User: The target is phosphoglycerate mutase from Companilactobacillus, and the binder is a 93-residue minibinder.
Target sequence: MKVRSMDDPTKIYFIRHGQTYFNYLQVMQGWSDTPLTESGHEQAFALGKKISQLGEFSNTIYCSDMNRSIQTCSEINQGLTEVGQKTLTIKPMPELREQFYGSFEGQPKKKIFKLVEDAMDEPEKMTPNDFQDNLASLDKSKLAETSAKFWERFSDVIKEIIISKESHKPILVVTHSAILTALVGTYAPELLDPIQPDNLSITTVEFAKFGFNPRVIEYNRIL
Starting binder sequence: MLSEEEARKIARKMLKEAGLEKFIKEEEAFGFLSLSDNEVVVIVYINKEDPKILDGAFLVIDRGSKEVKSLWTFKIKSEEEVDEFYKFFNLKR

A model of the two together, with the target as the first chain:
Amino acid sequence: MKVRSMDDPTKIYFIRHGQTYFNYLQVMQGWSDTPLTESGHEQAFALGKKISQLGEFSNTIYCSDMNRSIQTCSEINQGLTEVGQKTLTIKPMPELREQFYGSFEGQPKKKIFKLVEDAMDEPEKMTPNDFQDNLASLDKSKLAETSAKFWERFSDVIKEIIISKESHKPILVVTHSAILTALVGTYAPELLDPIQPDNLSITTVEFAKFGFNPRVIEYNRIL
Amino acid sequence: MLSEEEARKIARKMLKEAGLEKFIKEEEAFGFLSLSDNEVVVIVYINKEDPKILDGAFLVIDRGSKEVKSLWTFKIKSEEEVDEFYKFFNLKR
């Protein structure tokens, strides 16, 4: 048994999944789930061919249980195979899902963003957490999650990923737009430009060995 | 399915095999938590050379095979870090 010291932070490369049809149509997509577009597949495959430019990383790639995340991981693995690299074990985790928008799922993004902004006194000061909380308060179904509920499940799943690591190598996680906007907007708002990360962009974050204290190293990198 | 007692026995056997018997002999606190596919055992003791430091180990045990997948050691060097650590592993003081 190899004994390792866990005295260093854990580095995670967060990858936003490839373009979906709801992304193309500019529609709210939380727990609703549409396939990757043809371009989304092609770009995820291309990322897989280039991802070793990050250096070494763990043999497991985590994602949500949403099909768009799993399809992205599958394309990355096909890209790795194309260039003779070892494929990754795909580990879906429901706690990595995008934030849930309740009754607003499937509605046009412009309409819902305006609805939330119109409900605020100072919309220009709205954080991503404020956006989600105001959206949840407007959701008559009461199904949309609050930012507090999101952060609880997200911090729990990051804890599990950190505990489960088997090496010091950085970890790959395929994730979603609003998660990254919330993470960067909370812990490094000066880096949050654009407000929504590009599909297949990479956001690099270090987590303390035993505390949920993310340090954002880089946001929205395109390989 | 591993009970806390079974997981503790597996962890102690591995610590002994790895030459880390201090975690068994000097145990100050023990923690046990279940993850999606794994059980985790954590053990800490007070460093005798510097009593402000906790020496710790945690082991990740595959629930199905009962094999230890990883063994990590760490040091906790401050009171603030102790609180974060206890919360992180659901330890009770």
């Amino acid at each position: 048994m190899k004994v390792r010291s866990m005295d260093d932070p854990t580095k995670i490369y967060f990858i936003r999944h490839g373009q979906t049809y709801f992304n193309y149509l500019q529609v709210m997509q939380g727990w609703s789930d549409t396939p990757l577009t043809e371009s989304g597949h092609e770009q995820a495959f291309a990322l897989g061919k280039k991802i070793s430019q990050l250096g070494e990383f763990s043999n497991t790639i985590y994602c949500s249980d949403m099909n768009r995340s799993i399809q992205t991981c599958s394309e990355i693995n096909q890209g790795l195979t194309e260039v003779g690299q070892k494929t990754l074990t795909i580990k879906p985790m429901p706690e990595l899902r995008e934030q849930f928008y309740g009754s607003f799922e499937g509605q046009p993004k412009k309409k819902i963003f305006k609805l939330v902004e119109d409900a605020m006194d100072e919309p220009e000061k709205m954080t991503p957490n404020d956006f989600q909380d105001n959206l949840a308060s407007l959701d008559k179904s009461k199904l949309a999650e609050t930012s507090a509920k999101f952060w609880e499940r997200f911090s729990d799943v990051i804890k599990e990923i950190i505990i489960s690591k088997e090496s010091h190598k950085p970890i790959l996680v395929v994730t979603h737009s609003a998660i990254l906007t919330a993470l960067v907007g909370t812990y490094a708002p000066e880096l949050l430009d654009p407000i929504q990360p590009d599909n297949l962009s990479i956001t690099t974050v270090e987590f303390a060995k035993f505390g949920f204290n993310p340090r954002v190293i880089e946001y929205n990198r395109i390989l | 399915m591993l009970s806390e007692e079974e997981a503790r026995k597996i962890a102690r056997k591995m610590l002994k095999e790895a030459g880390l018997e201090k975690f068994i002999k000097e145990e100050e606190a023990f923690g046990f938590l279940s993850l999606s596919d794994n059980e985790v055992v954590v053990i800490v003791y007070i460093n005798k050379e510097d009593p402000k430091i906790l020496d710790g180990a945690f082991l990740v045990i595959d629930r199905g095979s009962k094999e230890v997948k990883s063994l990590w050691t760490f040091k906790i060097k401050s009171e603030e870090e102790v609180d974060e650590f206890y919360k992180f592993f659901n330890l009770k003081r």
All the structures and binding outcomes discussed here are computational predictions; none of them has been measured in an experiment.

Trial 1 makes three replacements in the binder: Leu33 to Met on the first strand, Lys69 to Gly on the fourth strand, and Phe89 to Gly on the third helix. What do the old residues touch?

Expert: Leu33 has no lasting contact with the target. Lys69 forms a salt bridge with target Glu166, and Phe89 lies against target Ile163 and Phe210. The set is strongly disfavored by the calculation, so the starting design remains the best design so far. Met33 and Gly89 make no steady contact, and Gly69 only grazes target Met1. The salt bridge from binder Glu81 to target Lys209 goes too. Glycine has no side chain to supply either charge or an aromatic surface, which probably contributes, though the trial cannot divide the blame.

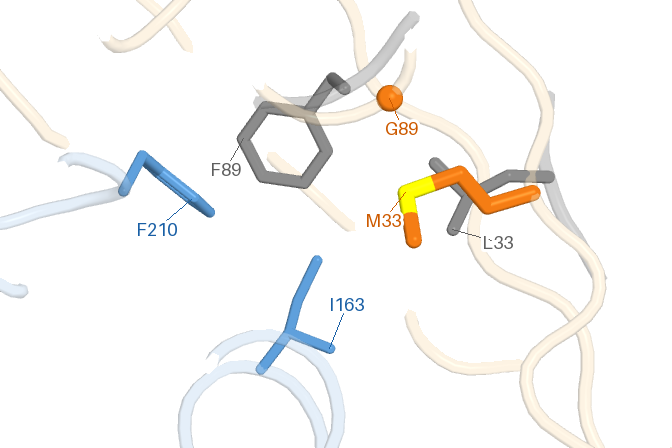
Leu33 to Met and Phe89 to Gly near target Ile163 and Phe210, with old side chains gray, new ones orange and the target's residues blue. Each close-up shows one of several predicted models, with close polar atoms joined by dashes; only those that persist from model to model count as bonds in the text.

User: Trial 2 also starts from the original sequence. It combines Thr73 to Ile and Ile76 to Thr, both on the fourth strand, with Phe88 to His on the third helix. What is at stake there?

Expert: Thr73 pairs backbone to backbone with target Arg4 and Met6. Ile76 rests on target Phe210. Phe88 touches target Lys159, Ile163 and Phe210, and its backbone hydrogen-bonds to Lys159. Together, the replacements are predicted to impair binding severely, and the best design so far is unchanged. The model does not settle on a bound arrangement, so there are no new contacts to read. One plausible factor is that Thr76 and His88 are more polar than the residues they replace beside greasy target side chains.

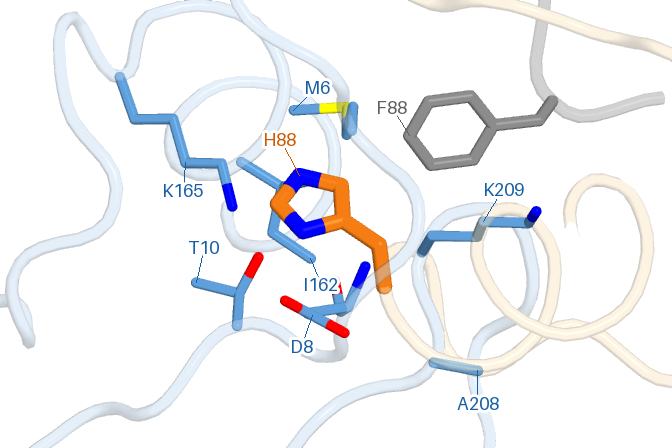
Phe88 to His, laid onto the earlier design's pose, near target Ile162, Lys165 and Lys209.

User: Trial 3 keeps to the fourth strand: Thr73 to Phe and Lys75 to Arg. Do those positions use their side chains?

Expert: Their listed contacts are through the backbone. Thr73 pairs with target Arg4 and Met6, while Lys75 hydrogen-bonds to target Asp7 and Lys209. The calculation strongly disfavors this pair, and it is set aside. Again no dependable bound pose emerges. Phenylalanine is much bulkier than threonine, so crowding along the strand is a reasonable suspicion, but the arginine came with it and neither is tested alone.

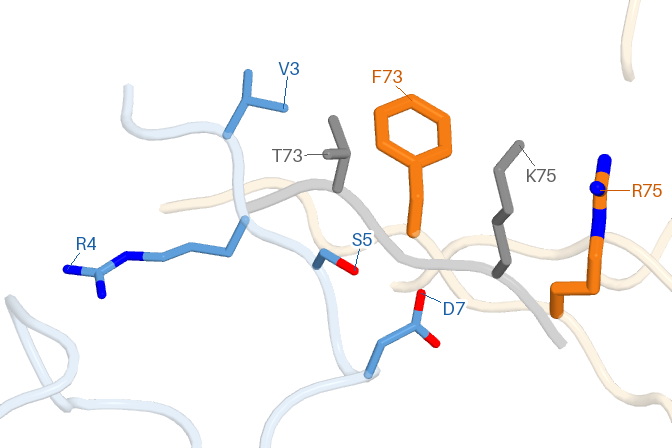
Thr73 to Phe and Lys75 to Arg near target Val3, Arg4, Ser5 and Asp7.

User: Trial 4 replaces Glu27, in a loop, with Asn and Lys87, on the third helix, with Glu. What do they touch?

Expert: Glu27 has no steady contact with the target, and Lys87 only brushes target Lys159. This pair is predicted to improve binding, so it becomes the best design so far, and both replacements are carried forward. The direct contacts hardly change: Asn27 still touches nothing steadily, and Glu87 still only brushes Lys159. The salt bridge between binder Glu81 and target Lys209 is actually lost. Placing a negative charge near Lys159 instead of a positive one may help, but the two replacements are not separated.

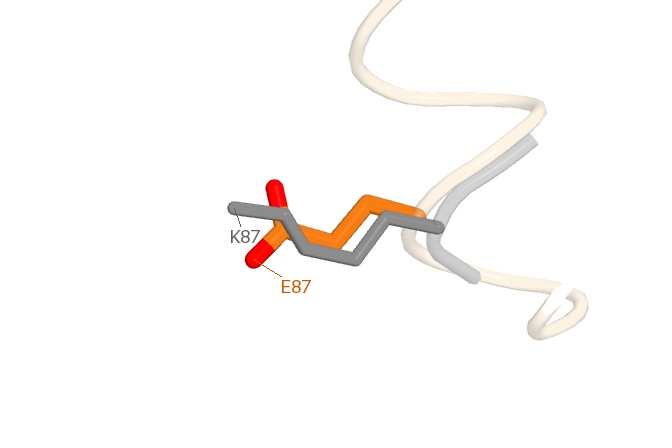
Lys87 to Glu, with no target residue close enough to be drawn.

User: Building on that design, trial 5 makes Phe74 to Trp on the fourth strand and Phe89 to Tyr on the third helix. Both stay aromatic. What do the phenylalanines contact?

Expert: Phe74 sits against target Phe210, and Phe89 against target Ile163 and Phe210. The outcome is a large predicted loss of binding, and the best design so far stands. Yet Trp74 and Tyr89 keep those same neighbors. Lys75 gains a backbone hydrogen bond to target Asp7, and Glu81 regains its salt bridge with Lys209, while Val60 loses Ile163. These contacts do not explain so large a drop.

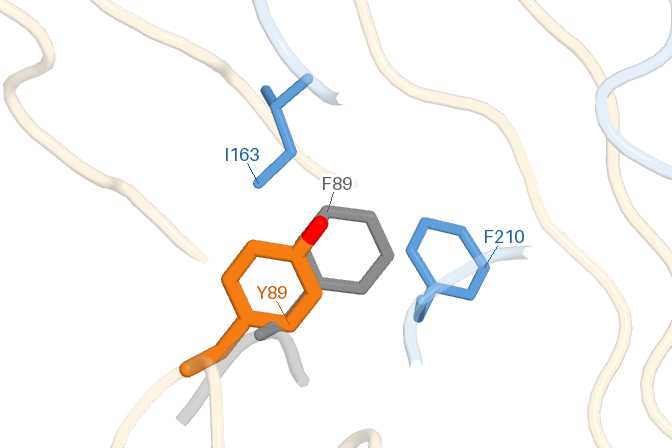
Phe89 to Tyr near target Ile163 and Phe210.

User: Trial 6 makes Met14 to Trp on the first helix, Thr73 to Trp on the fourth strand and Phe88 to Glu on the third helix. What are the existing contacts?

Expert: Met14 covers target Met1. Thr73 has its backbone pairing with Arg4 and Met6. Phe88 reaches Lys159, Ile162, Ile163 and Phe210, with a backbone hydrogen bond to Lys159. The trio is strongly disfavored by the calculation, and nothing is carried forward. No reliable pose is found. A charged glutamate is a poor match for the isoleucines and phenylalanine around position 88, which may matter here, although two bulky tryptophans arrived at the same time.

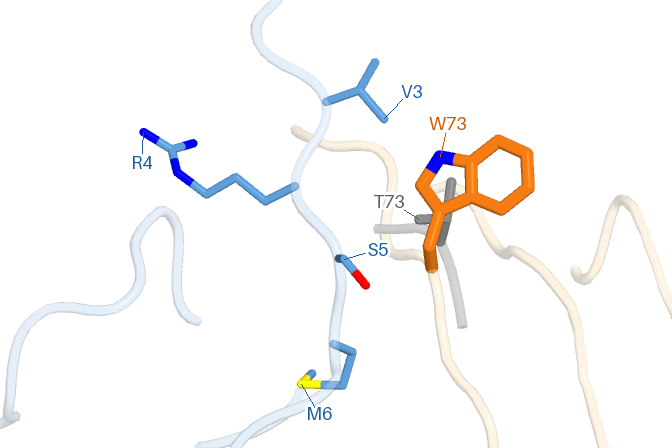
Thr73 to Trp, laid onto the earlier design's pose, near target Val3, Arg4, Ser5 and Met6.

User: Trial 7 is a single replacement, Lys48 to Leu, in a loop. Is that loop near the target?

Expert: Lys48 makes no steady contact with it. Even so, the replacement is predicted to impair binding, and lysine stays. Leu48 touches nothing on the target either. Elsewhere, Lys75 gains its backbone hydrogen bond to Asp7 and Glu81 its salt bridge with Lys209, which would not suggest a loss. The contacts leave this result unexplained.

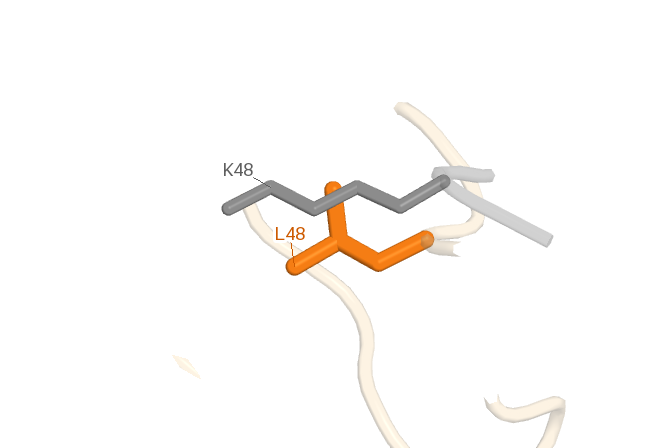
Lys48 to Leu, with no target residue close enough to be drawn.

User: Trial 8 is Ser36 to Asn, on the first strand. What does serine do in the best design so far?

Expert: It makes only slight contact with target Glu160. Asparagine is favored by the calculation, and the design carrying it becomes the best design so far. Asn36 now lies against Glu160 and forms a hydrogen bond to it. Its longer polar side chain probably reaches this charged residue better, and since this is the only replacement, the predicted gain belongs to it.

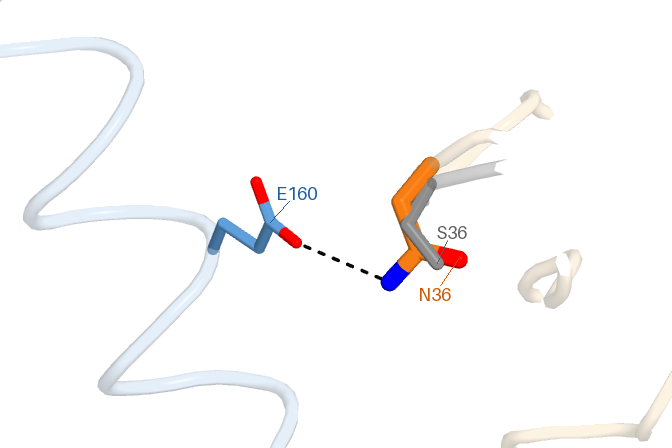
Ser36 to Asn beside target Glu160.

User: Next to it, trial 9 changes Leu35 to Val. What does Leu35 cover?

Expert: It rests on target Glu160 and Ile163. Valine is predicted to impair binding, so leucine is kept. Val35 still meets both residues, and binder Glu39 even gains a hydrogen bond to target Ser164, but Phe58 loses its contact with Ile163. Valine is smaller, so it likely fills this greasy spot less well.

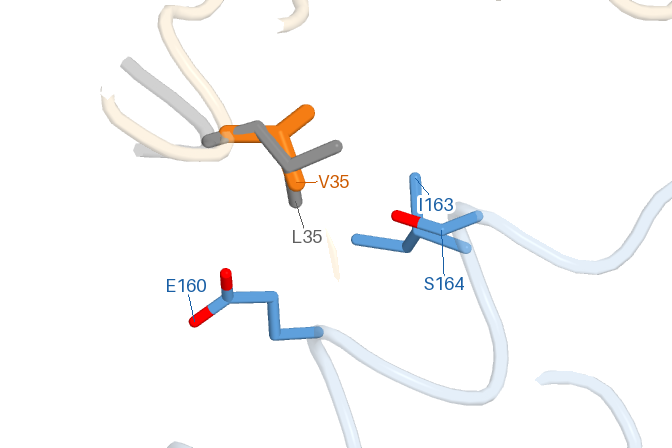
Leu35 to Val near target Glu160, Ile163 and Ser164.

User: Trial 10 goes the other way in size on the second strand: Val41 to Phe. What is its neighbor?

Expert: Val41 touches target Ile163. Phenylalanine is strongly disfavored by the calculation, and the best design so far keeps valine. Phe41 has no steady contact with the target. Trp72 loses its side-chain hydrogen bond to the backbone of target Lys165, and Phe88 loses Ile162, although Glu81 regains its salt bridge with Lys209. The larger ring probably does not fit where valine did.

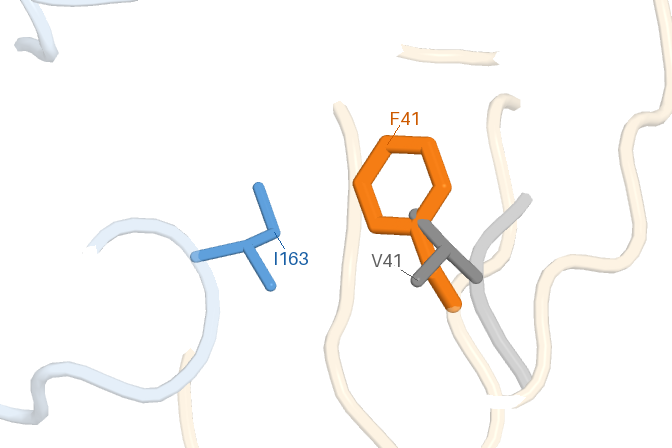
Val41 to Phe near target Ile163.

User: In trial 11, Phe88 on the third helix becomes Tyr, on its own. What does the phenylalanine hold at this point?

Expert: Phe88 still touches Lys159, Ile162, Ile163 and Phe210, with its backbone hydrogen-bonded to Lys159. The calculation sees essentially no difference, so phenylalanine remains in the best design so far. Tyr88 keeps the backbone bond and most neighbors, exchanging Ile162 for Gly211. Around it, Glu39 bonds to Ser164, Lys69 to Glu166 and Lys75 to Asp7, while Phe58 and Phe89 each lose Ile163. Keeping an aromatic ring is probably why the change is tolerated.

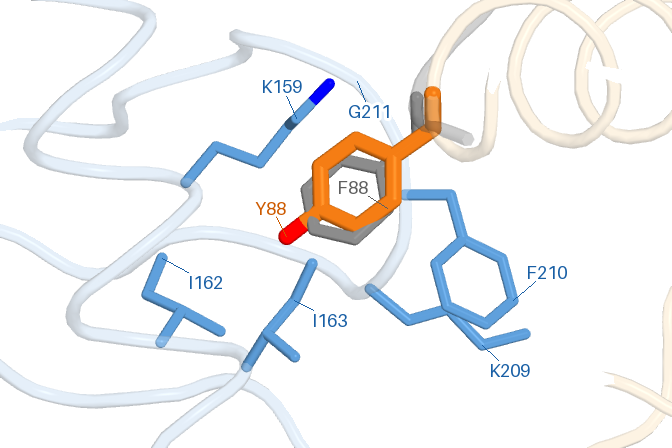
Phe88 to Tyr near target Lys159, Ile163, Phe210 and Gly211.

User: Trial 12 combines Ala18 to Phe on the first helix, Val60 to Phe on the third strand and Glu81 to Arg on the third helix. What is there now?

Expert: Ala18 skims target Val3, Val60 sits on Ile163, and Glu81 lies close to Lys209 without a steady bond. Together, the replacements are predicted to impair binding severely, and all three are dropped. The model gives no trustworthy pose. Arginine would put like charges together at Lys209, a likely handicap, but the two added rings could be just as important.

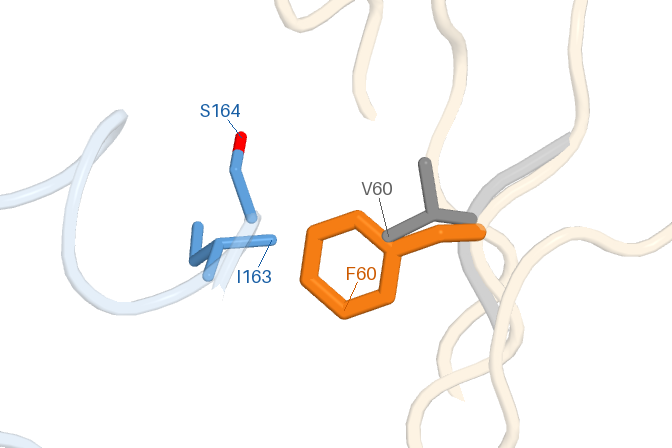
Val60 to Phe, laid onto the earlier design's pose, near target Ile163 and Ser164.

User: Trial 13 returns to Ala18, now to Gly, and adds Leu71 to Phe on the fourth strand. What does Leu71 hold?

Expert: It covers target Met1 and Val3 and pairs backbone to backbone with Arg4; Ala18 still just skims Val3. This pair is disfavored by the calculation, and the best design so far is unchanged. Phe71 preserves all of leucine's contacts, while Gly18 loses the light touch on Val3. That small loss is not enough to account for the result.

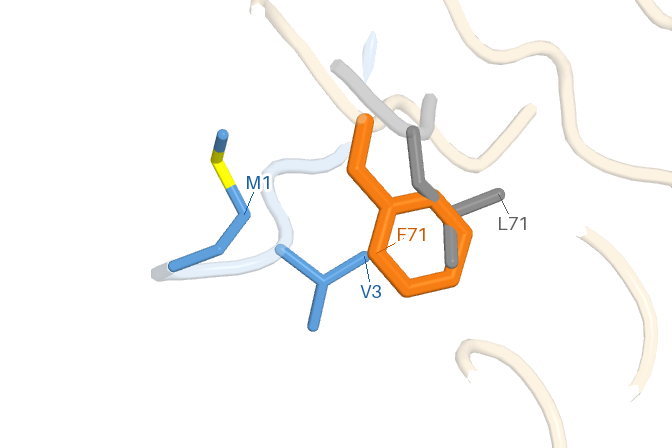
Leu71 to Phe near target Met1 and Val3.

User: Trial 14 makes Ala29 to Gly on the first strand, Phe58 to Tyr on the third strand and Arg63 to Lys in a loop. Which of these faces the target?

Expert: Only Phe58, which meets target Met6, Ile163 and Phe210; the other two have no steady contact. The combination is predicted to improve binding, so all three replacements are carried forward in a new best design so far. Tyr58 keeps Met6 and Ile163 but gives up Phe210, and Phe88 loses Ile162. In return, Glu39 hydrogen-bonds to Ser164, Lys75's backbone to Asp7, and Glu81 forms its salt bridge with Lys209. Those polar links may underlie the gain, but no single replacement can claim it.

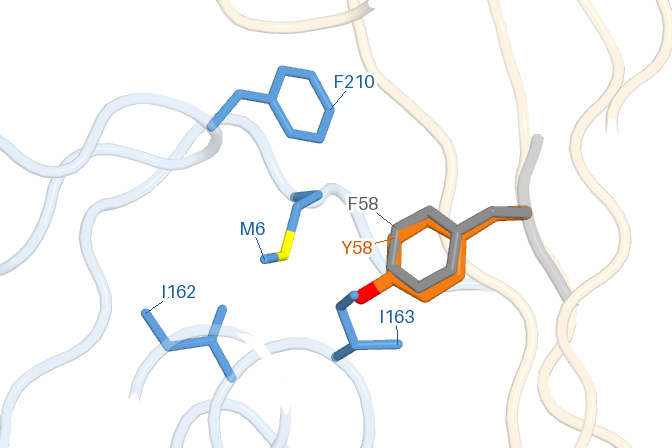
Phe58 to Tyr near target Met6, Ile162, Ile163 and Phe210.

User: From there, trial 15 makes Leu33 to Phe, Lys75 to Arg and Phe89 to Tyr. What do these positions contribute now?

Expert: Leu33 just reaches Ile163. Lys75 has backbone hydrogen bonds to Asp7 and Lys209, and Phe89 lies on Ile163 and Phe210. The set is predicted to impair binding and is not kept. Phe33 and Tyr89 retain their neighbors, but Arg75 loses both backbone bonds and makes only slight contact with Lys209. That loss is the clearest change, though it may not be the whole cause.

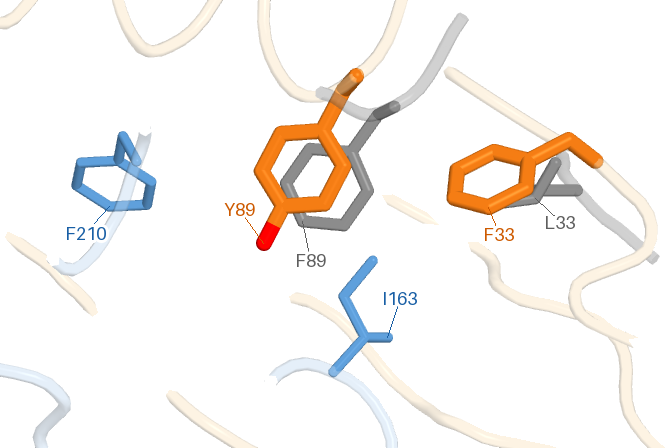
Leu33 to Phe and Phe89 to Tyr near target Ile163 and Phe210.

User: Trial 16 pairs Phe74 to Ser on the fourth strand with Glu81 to Asp on the third helix. What are they doing beforehand?

Expert: Phe74 rests on target Phe210, and Glu81 holds its salt bridge with Lys209. The calculation strongly disfavors the pair, and the best design so far stays in place. No dependable pose results. Serine is small and polar, so it probably cannot replace an aromatic ring against Phe210; the shorter acid may also matter.

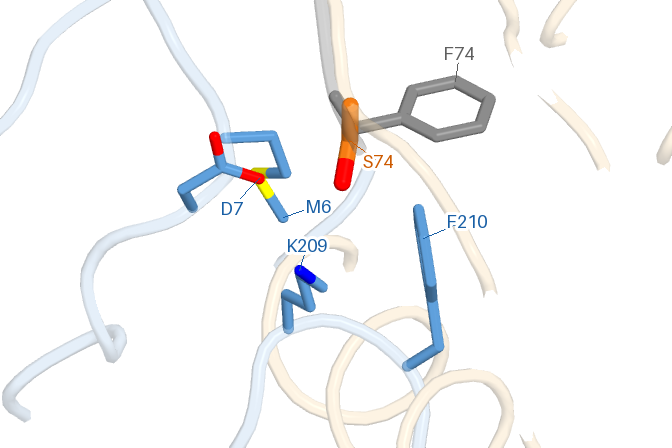
Phe74 to Ser, laid onto the earlier design's pose, near target Met6, Asp7, Lys209 and Phe210.

User: Which design is best overall?

Expert: The best is the design from trial 14, with a large predicted improvement over the start. It carries Glu27 to Asn, Ala29 to Gly, Ser36 to Asn, Phe58 to Tyr, Arg63 to Lys and Lys87 to Glu.
Final binder sequence: MLSEEEARKIARKMLKEAGLEKFIKENEGFGFLSLNDNEVVVIVYINKEDPKILDGAYLVIDKGSKEVKSLWTFKIKSEEEVDEFYEFFNLKR

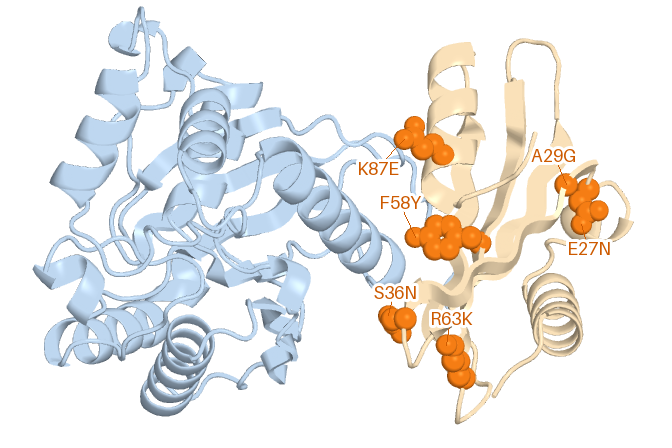
The whole final complex, with the target pale blue, the binder pale orange and the side chains that differ from the start shown as orange spheres.

User: What does this target want from a binder?

Expert: The predictions favor a greasy, well-fitted surface over target Ile163 and Phe210. Leu35 is preferred to valine and Val41 to phenylalanine, each tested alone. Position 88 accepts Phe or Tyr about equally; His and Glu appear only in failed combinations. Phe74 and Phe89 are best left alone, since every set that changes them loses, even when the new residue is aromatic.

The fourth strand is the other anchor. Leu71, Thr73 and Lys75 bond through their backbones, and Trp72 spans target Arg4 to Met6 and Lys165 to His168. Bulky replacements at Thr73 occur only in sets that fare far worse, so they look risky, though none is isolated.

At the polar edge, Asn36 suits Glu160, the best-supported single gain. Glutamate at position 81 suits Lys209, though that salt bridge comes and goes without tracking the outcome. Lys48 shows that even a residue away from the target can matter in the calculation, for reasons its contacts do not reveal.